Engineer: A tryptophan sits on a helix of the target, a bacterial gamma carbonic anhydrase family protein, with lysines close by. The target sequence is: MYIEYRGKRPRVARSAFVAPTAVLIGDVEIGEQSSIWFGTVLRADNGPIRVGERTSIQDNSVIHVSEGCQTIIGNDVTIGHCVHMEDCTIGDGSLIGSNSVVLNHASVGTHSLVGAGSVVGSGVAIPDEVVAAGVPAAVKKPLGGTSVKWLQKAAPEYVHLSRSYLSQGIGDPEMHEIIETPAEAGT

The starting design, a 63-residue minibinder, is: RYSDEDIEDFIDDFALDVAIMNGGRLSDDDIRILNRMRDDLFNADDDDIEEILDEYVRLFLFR

Here is the predicted structure of the unmutated complex.
């Protein structure tokens, strides 16, 4: 479902997958081959949400943005199931494990892995090329060895899976209900 | 080429990554699958090591 809010409507790339139960509100942009999974809410009512290419935002995730802020998710990113994010930046090639929280003004660098159930605290910066986890999240080790394979495999696997859904007629970005604000009501 | 020590390092790194991704614990199922991975890696030709690692990453990534 796409919802126009304050004259802004979600813009979704033609090759993207958007699950039938996903809700996109306001100033949202979704890049090519990205996937937004079931029950996920992107609520850009106070500022922009930007999602790059080949990025997955998995089931029941909630992404919001505060007044005067932005939420930026790069290319080849994996956002696991039931993730909450607000006013943060996720660098290219990173993975946010399921049930994690990324709080206001936090950042996760490029090619970094955040373990499941972690809380990246307000204003915290997770560097590039690390494995981080916990509550609050802290760097556990540099990215290396088998953790590189976690990141290399995640985005391509979800691009492939989303294409499989699309081939069965599920999640076409053009086949969503659109809730529009009437022009006179939006003034 | 992969020595026995290289293979042990892969297994130790992978087990640590699985534990981190699972909130700091390995279940009995995780341990069973990691032991199977160990057997597969030690019995594999060097040319197959990367494919076996990819297969086990997929098993844990999509659980």
């Amino acid at each position: 479902m796409y919802i126009e809010y304050r004259g802004k409507r979600p813009r979704v790339a033609r090759s993207a997958f958007v699950a039938p139960t996903a809700v996109l509100i306001g100033d949202v942009e979704i890049g090519e081959q990205s996937s937004i999974w079931f029950g996920t809410v992107l609520r850009a009512d106070n500022g922009p949400i930007r999602v790059g290419e080949r990025t997955s935002i998995q089931d029941n995730s909630v992404i919001h943005v505060s007044e005067g802020c932005q939420t930026i998710i790069g290319n080849d990113v994996t956002i696991g199931h039931c993730v909450h994010m607000e006013d943060c930046t996720i660098g290219d090639g990173s993975l946010i494990g399921s049930n994690s929280v990324v709080l206001n003004h936090a950042s996760v660098g490029t090619h970094s892995l955040v373990g499941a159930g972690s809380v990246v605290g307000s204003g915290v910066a997770i560097p590039d090329e690390v494995v981080a986890a916990g509550v609050p999240a802290a760097v556990k080790k540099p990215l290396g060895g088998t953790s590189v394979k976690w990141l290399q495999k995640a985005a391509p696997e979800y691009v492939h899976l989303s294409r499989s859904y699309l081939s069965q007629g599920i999640g076409d970005p053009e086949m969503h209900e659109i809730i529009e604000t009437p022009a006179e009501a939006g003034t | 080429r992969y020595s026995d020590e290289d293979i042990e390092d892969f297994i130790d790194d992978f087990a640590l990554d699985v534990a981190i991704m699972n909130g700091g614990r390995l279940s009995d199922d995780d341990i069973r699958i990691l032991n199977r991975m160990r057997d597969d890696l030690f019995n594999a030709d060097d040319d197959d090591i990367e494919e076996i690692l990819d297969e086990y990453v997929r098993l844990f990534l999509f659980r």

How do they meet?

Analyst: Every structure and binding change here is computed, not measured. Binder helix 3 lies along the target helix carrying Lys149, Trp150, Lys153 and Glu157. Binder helix 1 reaches the target's Lys141, Thr146 and a hydrophobic patch around Leu113 and Val131. Throughout, residues numbered above 63 are the target's, and the rest are the binder's.

Engineer: Is predicted binding better after Asp17→Ser and Phe60→Trp, or not?

Analyst: It's worse, and the candidate has no reliable placement. Asp17, on helix 1, forms a salt bridge with Lys141 and hydrogen bonds with Thr146 and the Ser147 backbone. Serine is shorter and uncharged. On helix 3, tryptophan may crowd Phe60's spot against Trp150. Either could be responsible.

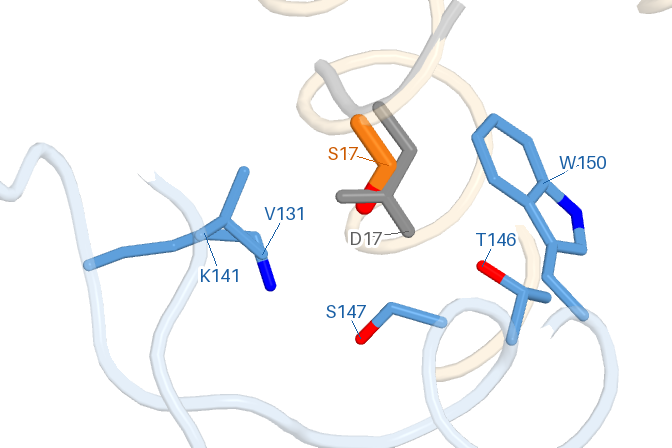
Asp17→Ser near Lys141, Thr146 and Ser147, with the old side chain gray, the new one orange and target residues blue. Each close-up shows one of several predicted models, with close polar atoms joined by dashes; some don't hold up in repeat predictions, and the text doesn't count them.

Engineer: Evaluate Asp28→Glu with Asp54→Ala.

Analyst: No discernible effect on predicted affinity, so the starting design remains the current lead. Position 28, on helix 2, has no steady target contact either way. On helix 3, position 54 trades a salt bridge with Lys149 for packing on Lys153, which suggests that bridge is dispensable.

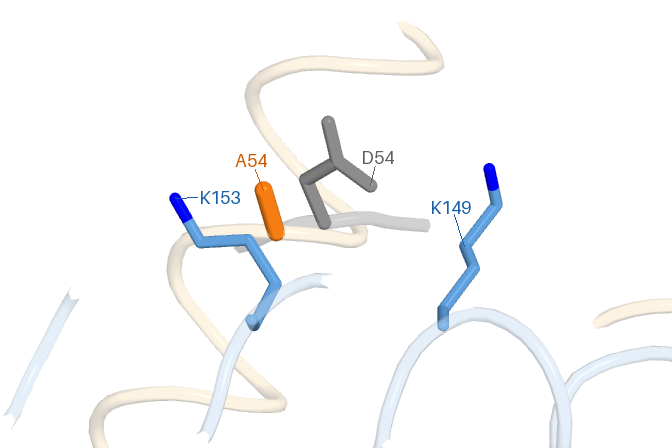
Asp54→Ala beside Lys149 and Lys153.

Engineer: What is the net effect of Ile20→Ser and Leu61→Ala?

Analyst: A predicted net loss, with no dependable pose. Ile20 covers Val131, while Leu61 nestles against Trp150, Lys153 and Ala154. Both replacements are smaller, so each helix probably gives up buried hydrophobic surface.

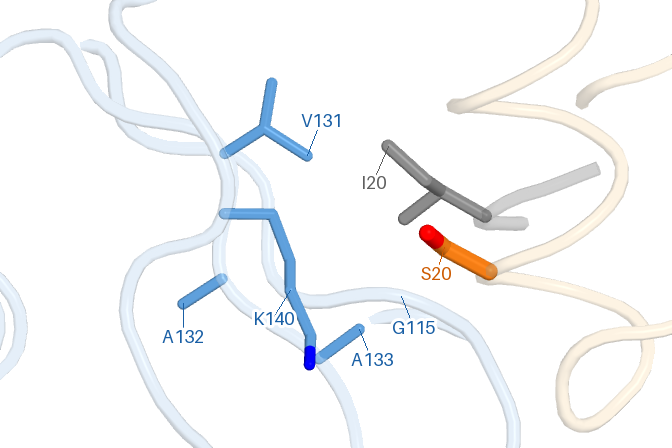
Ile20→Ser near Val131 and Ala133.

Engineer: Does Val18→Leu with Val57→Glu raise, lower or preserve binding?

Analyst: It lowers predicted binding and leaves the docking uncertain. Val18 only grazes Trp150, but Val57 rests against Lys149, Trp150 and Lys153. Lysine stems are hydrophobic, so despite the nearby positive charges, glutamate may fit poorly there. The larger Leu18 could also contribute.

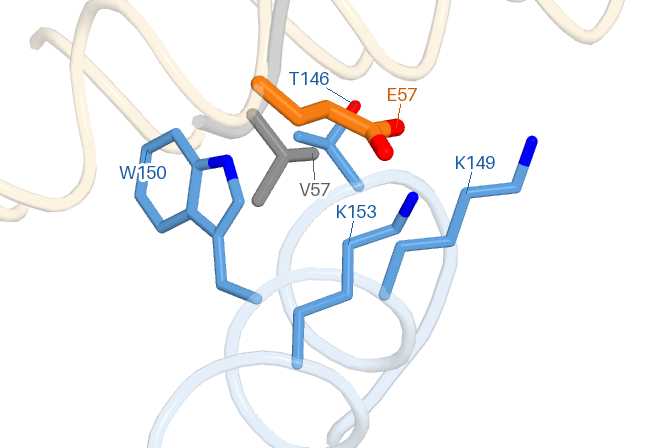
Val57→Glu among Lys149, Trp150 and Lys153.

Engineer: Assume Glu50→Gln and Leu53→Tyr. Is binding predicted to drop?

Analyst: Yes, and no clear binding mode emerges. Both helix 3 residues engage Lys149, Glu50 through charge and Leu53 through packing. Glutamine removes the charge, and tyrosine may be too bulky.

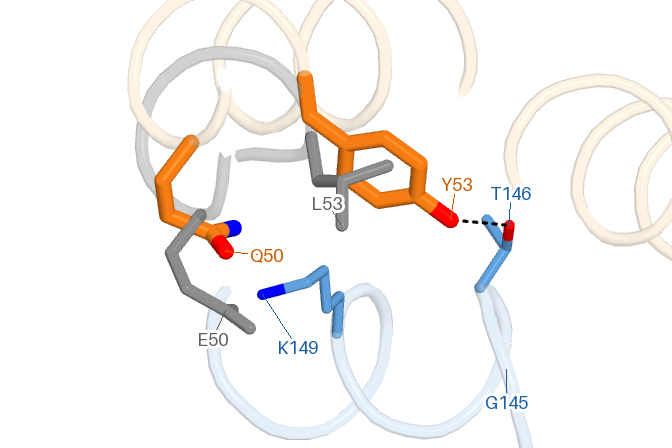
Leu53→Tyr and Glu50→Gln near Thr146 and Lys149.

Engineer: Is binding better after Phe10→Ile and Leu16→Asp?

Analyst: Better, yes, as predicted, and this becomes the current lead. On helix 1, Ile10 keeps only a trace of the phenylalanine's contact with Thr146. Leu16 hardly reached Lys141, whereas Asp16 forms a salt bridge with it, a plausible source of the gain. Elsewhere, Asp13 picks up Thr146, Phe62 reaches Leu161, and Met21 exchanges Gly115 for Leu95.

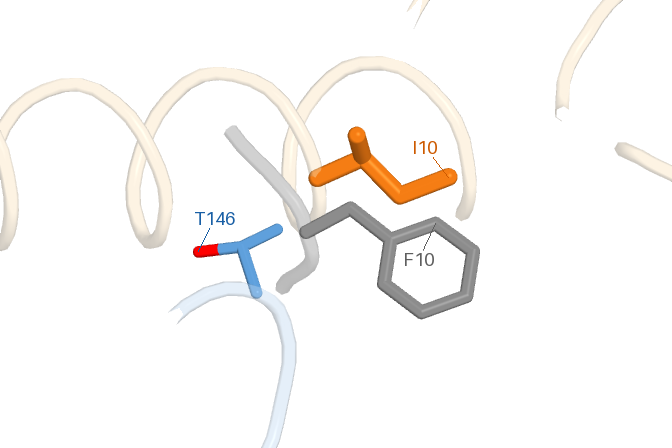
Phe10→Ile beside Thr146.

Engineer: How do Met21→Tyr and Arg58→His affect affinity?

Analyst: Predicted affinity decreases. Met21 lies against Leu95, Leu113 and Trp150; tyrosine makes a backbone hydrogen bond with Ala116 but loses Leu113. His58 scarcely reaches Glu157, with which arginine formed a salt bridge. Asp13 and Phe14 also lose backbone hydrogen bonds to Thr146.

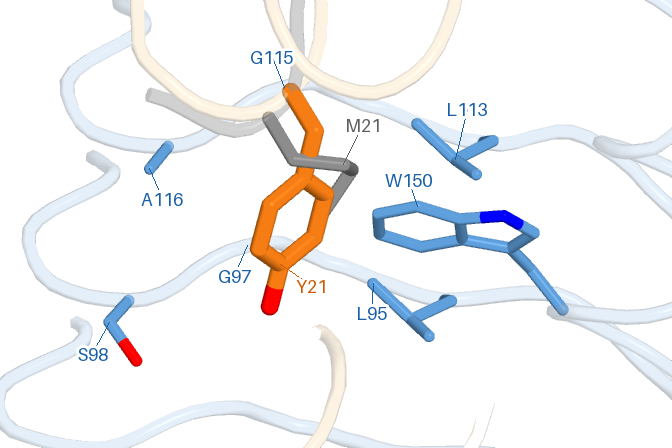
Met21→Tyr among Leu95, Leu113, Ala116 and Trp150.

Engineer: What is the net effect of Asp54→Tyr and Leu61→Val?

Analyst: A net loss is predicted, without a trustworthy pose. In the current lead, Asp54 pairs with both Lys149 and Lys153, which tyrosine cannot do. Valine is shorter than leucine and may not fill the space beside Trp150 and Ala154.

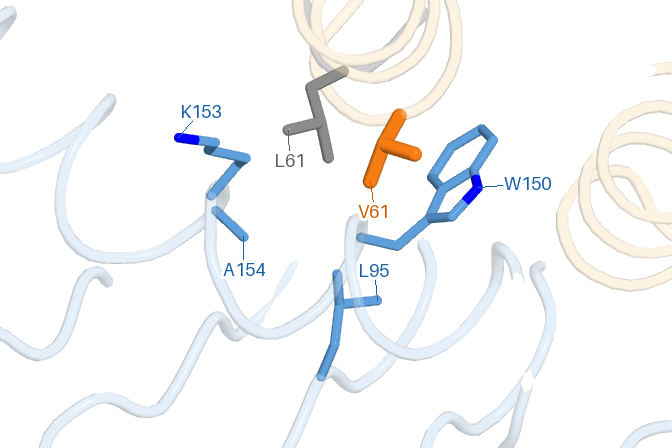
Leu61→Val near Trp150, Lys153 and Ala154, with the variant laid onto the earlier design's pose.

Engineer: Does Met21→Val with Asp54→Glu raise, lower or preserve binding?

Analyst: It lowers predicted binding, and the placement is unresolved. Glutamate keeps the charge facing the lysines, though with a longer reach. I suspect the valine more, since a short, branched side chain would struggle to span Leu95, Leu113 and Trp150.

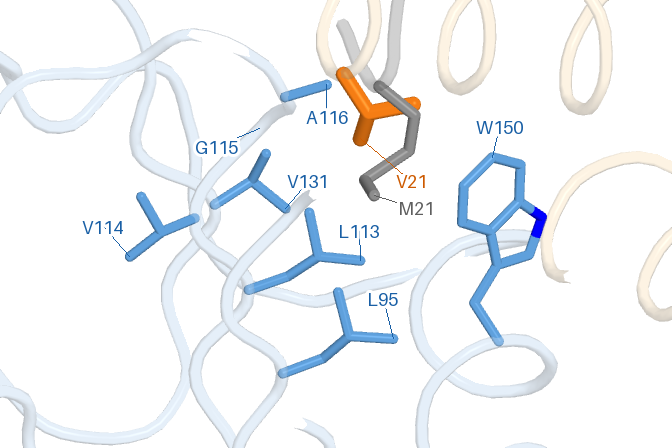
Met21→Val near Leu95, Leu113 and Trp150.

Engineer: With Asp13→Thr and Glu50→Tyr, is binding predicted to drop?

Analyst: Yes, and the binder finds no convincing position. Asp13 touches Thr146 and hydrogen bonds to it through the backbone, which a branched threonine might disturb. Tyr50 cannot keep the salt bridge to Lys149. Both candidates that remove this charge fare worse, though neither isolates it.

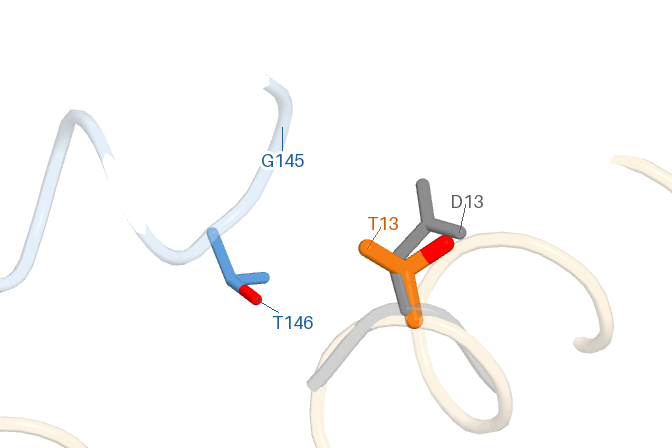
Asp13→Thr beside Gly145 and Thr146.

Engineer: Is predicted binding better after Phe14→Asn and Phe62→Ile?

Analyst: No, it's worse, with the pose in doubt. Phe14 lies against Thr146 and Trp150, and a small, polar asparagine offers little of that surface. Phe62, at the end of helix 3, covers Glu157, Tyr158 and Leu161, which isoleucine may not reach.

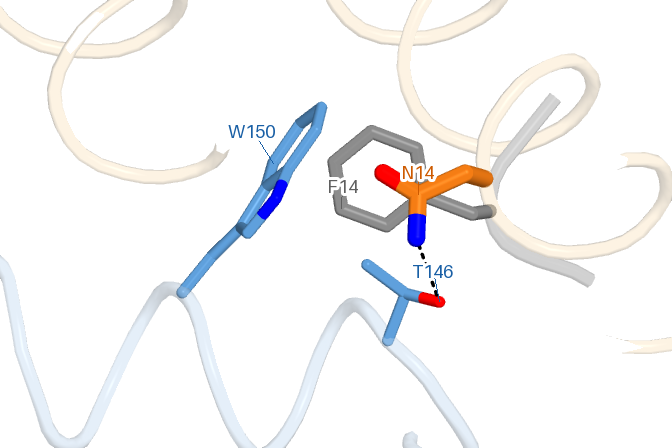
Phe14→Asn beside Thr146 and Trp150.

Engineer: Evaluate Met21→Phe with Asp54→Tyr.

Analyst: Affinity is predicted to decrease. Phe21 keeps Leu113 but leaves Leu95 and Trp150 for Gly115 and Ala133. Tyr54 leans on Lys153 and Glu157 without either salt bridge. Phe60 also loses Trp150 and Phe62 loses Leu161, suggesting that the two new rings shift the binder.

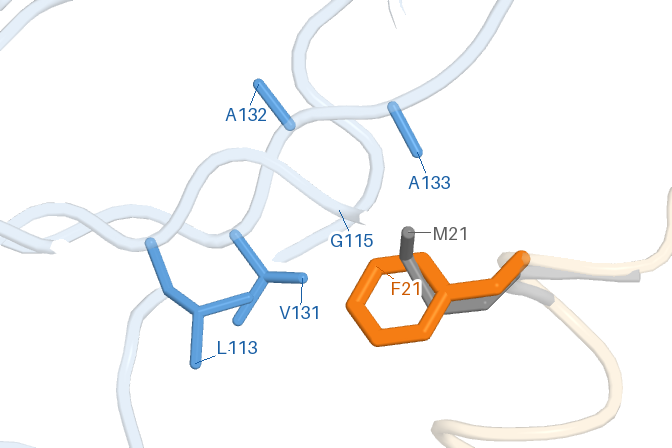
Met21→Phe near Leu113, Gly115 and Ala133, with the old binder laid onto the new pose.

Engineer: What is the net effect of Asp17→His and Gly23→Lys?

Analyst: No net effect is predicted, so the current lead stays. His17 gives up the Lys141 salt bridge but still contacts Thr146, Ser147 and Trp150, hydrogen bonding to Ser147. In the binder's loop, Lys23 settles against Ala116 and Gly117, where glycine made little contact. Those additions may offset the lost charge.

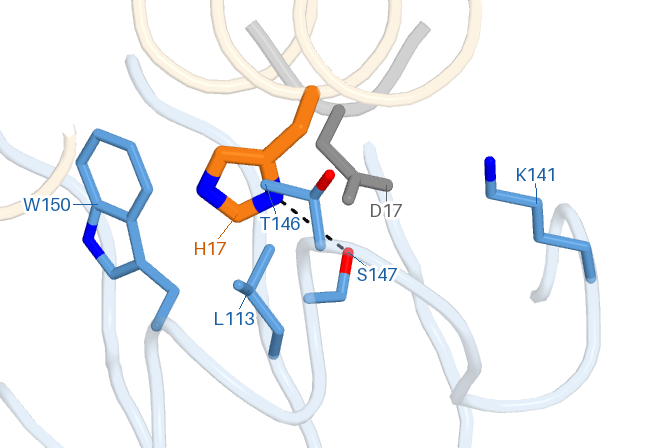
Asp17→His among Lys141, Thr146, Ser147 and Trp150.

Engineer: Does Ile31→Arg with Phe62→Met raise, lower or preserve binding?

Analyst: It raises predicted binding, and both substitutions carry forward. Position 31, on helix 2, makes no lasting target contact before or after. Met62 lets go of Glu157 but keeps Tyr158 and Leu161, hydrophobic partners that may suit its flexible chain. Asp17 gains a hydrogen bond to Trp150. Neither substitution can take sole credit.

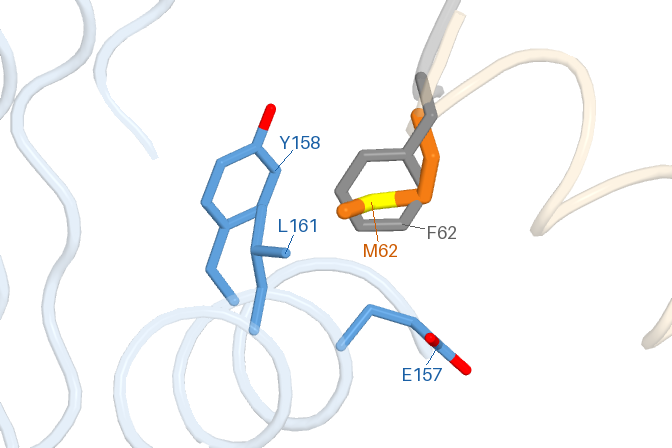
Phe62→Met near Glu157, Tyr158 and Leu161.

Engineer: Assume Ile10→Gln and Arg58→Tyr. Is binding predicted to drop?

Analyst: Yes, sharply. Gln10 loses the faint contact with Thr146. Tyr58 still touches Glu157 but forms no salt bridge; with the histidine result, that suggests a positive charge matters here. Helix 1 loosens too, as Asp13 loses packing on Thr146, Phe14 its packing on Trp150, and Asp17 its hydrogen bond to Trp150.

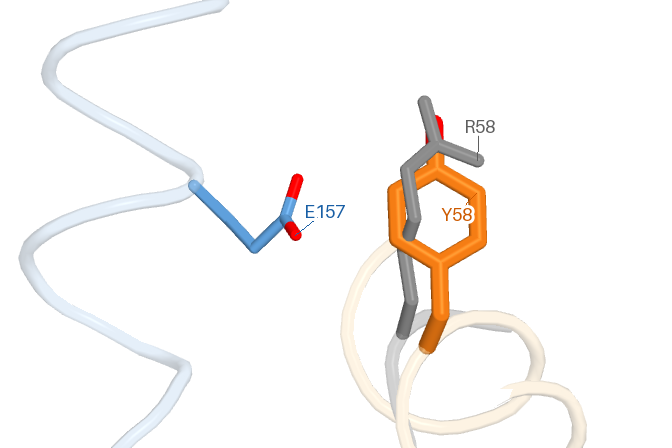
Arg58→Tyr beside Glu157.

Engineer: Is predicted binding better after Met37→Phe and Asp54→Ala?

Analyst: Better, yes, making this the current lead. Position 37, on helix 2, stays clear of any steady target contact. Ala54 drops both lysine salt bridges while still resting on Lys153, and Leu53 gains Thr146. The same alanine came in an earlier candidate that stayed level, so Phe37 or the intervening substitutions may matter. The contacts don't settle it.

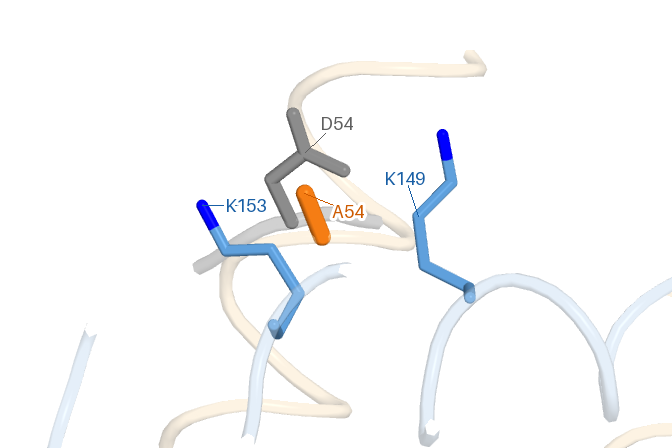
Asp54→Ala next to Lys149 and Lys153.

Engineer: How do Phe14→Leu and Met62→Pro affect affinity?

Analyst: Predicted affinity falls steeply, and no credible pose remains. Leucine is hydrophobic but lacks the flat ring that meets Thr146 and Trp150. Proline cannot donate a backbone hydrogen bond, so it may distort the end of helix 3, besides falling short of Tyr158 and Leu161.

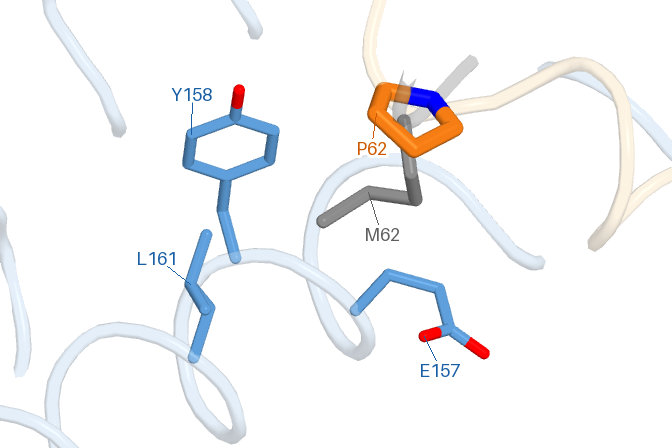
Met62→Pro near Glu157, Tyr158 and Leu161.

Engineer: What is the net effect of Phe14→Ser and Met21→Ile?

Analyst: A large predicted loss, with no settled docking. Both residues contact Trp150 from helix 1. Serine removes the ring, and branched isoleucine may lack methionine's reach across Leu95 and Leu113.

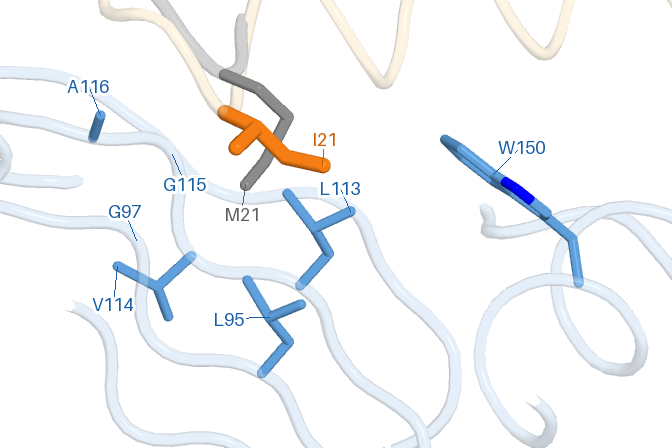
Met21→Ile near Leu95, Leu113 and Trp150.

Engineer: Which design is best overall?

Analyst: The one carrying Phe10→Ile, Leu16→Asp, Ile31→Arg, Met37→Phe, Asp54→Ala and Phe62→Met. Its modelled interface is confident, and it is predicted to bind far better than the start. Its sequence is: RYSDEDIEDIIDDFADDVAIMNGGRLSDDDRRILNRFRDDLFNADDDDIEEILAEYVRLFLMR

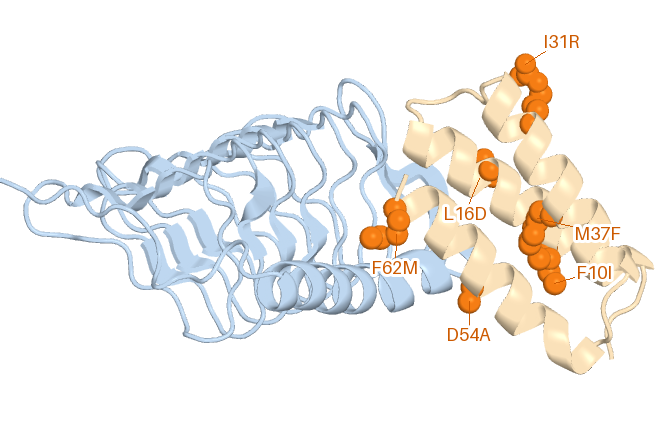
The whole final complex, with the target pale blue, the binder pale orange and side chains that differ from the start as orange spheres.

Engineer: What does this target want from a binder?

Analyst: The predictions favor a hydrophobic collar around Trp150, built from Phe14, Val18, Met21, Val57, Phe60 and Leu61. They favor a ring at 14 and a long, flexible chain at 21, with Ile20 covering Val131, Leu53 against Lys149, and Met62 on Tyr158 and Leu161.

Around that collar, they favor matched charges: Asp16 and Asp17 for Lys141, Glu50 for Lys149, and Arg58 for Glu157. Not every salt bridge is needed, since alanine serves at 54, and histidine at 17 is tolerated alongside Lys23.

Because the substitutions come in pairs, each warning is an inference. The predictions disfavor shrinking 14, 20 or 61, rings or branched chains at 21, tyrosine at 54, a charge at 57, proline at 62, and removing the charge at 50 or 58.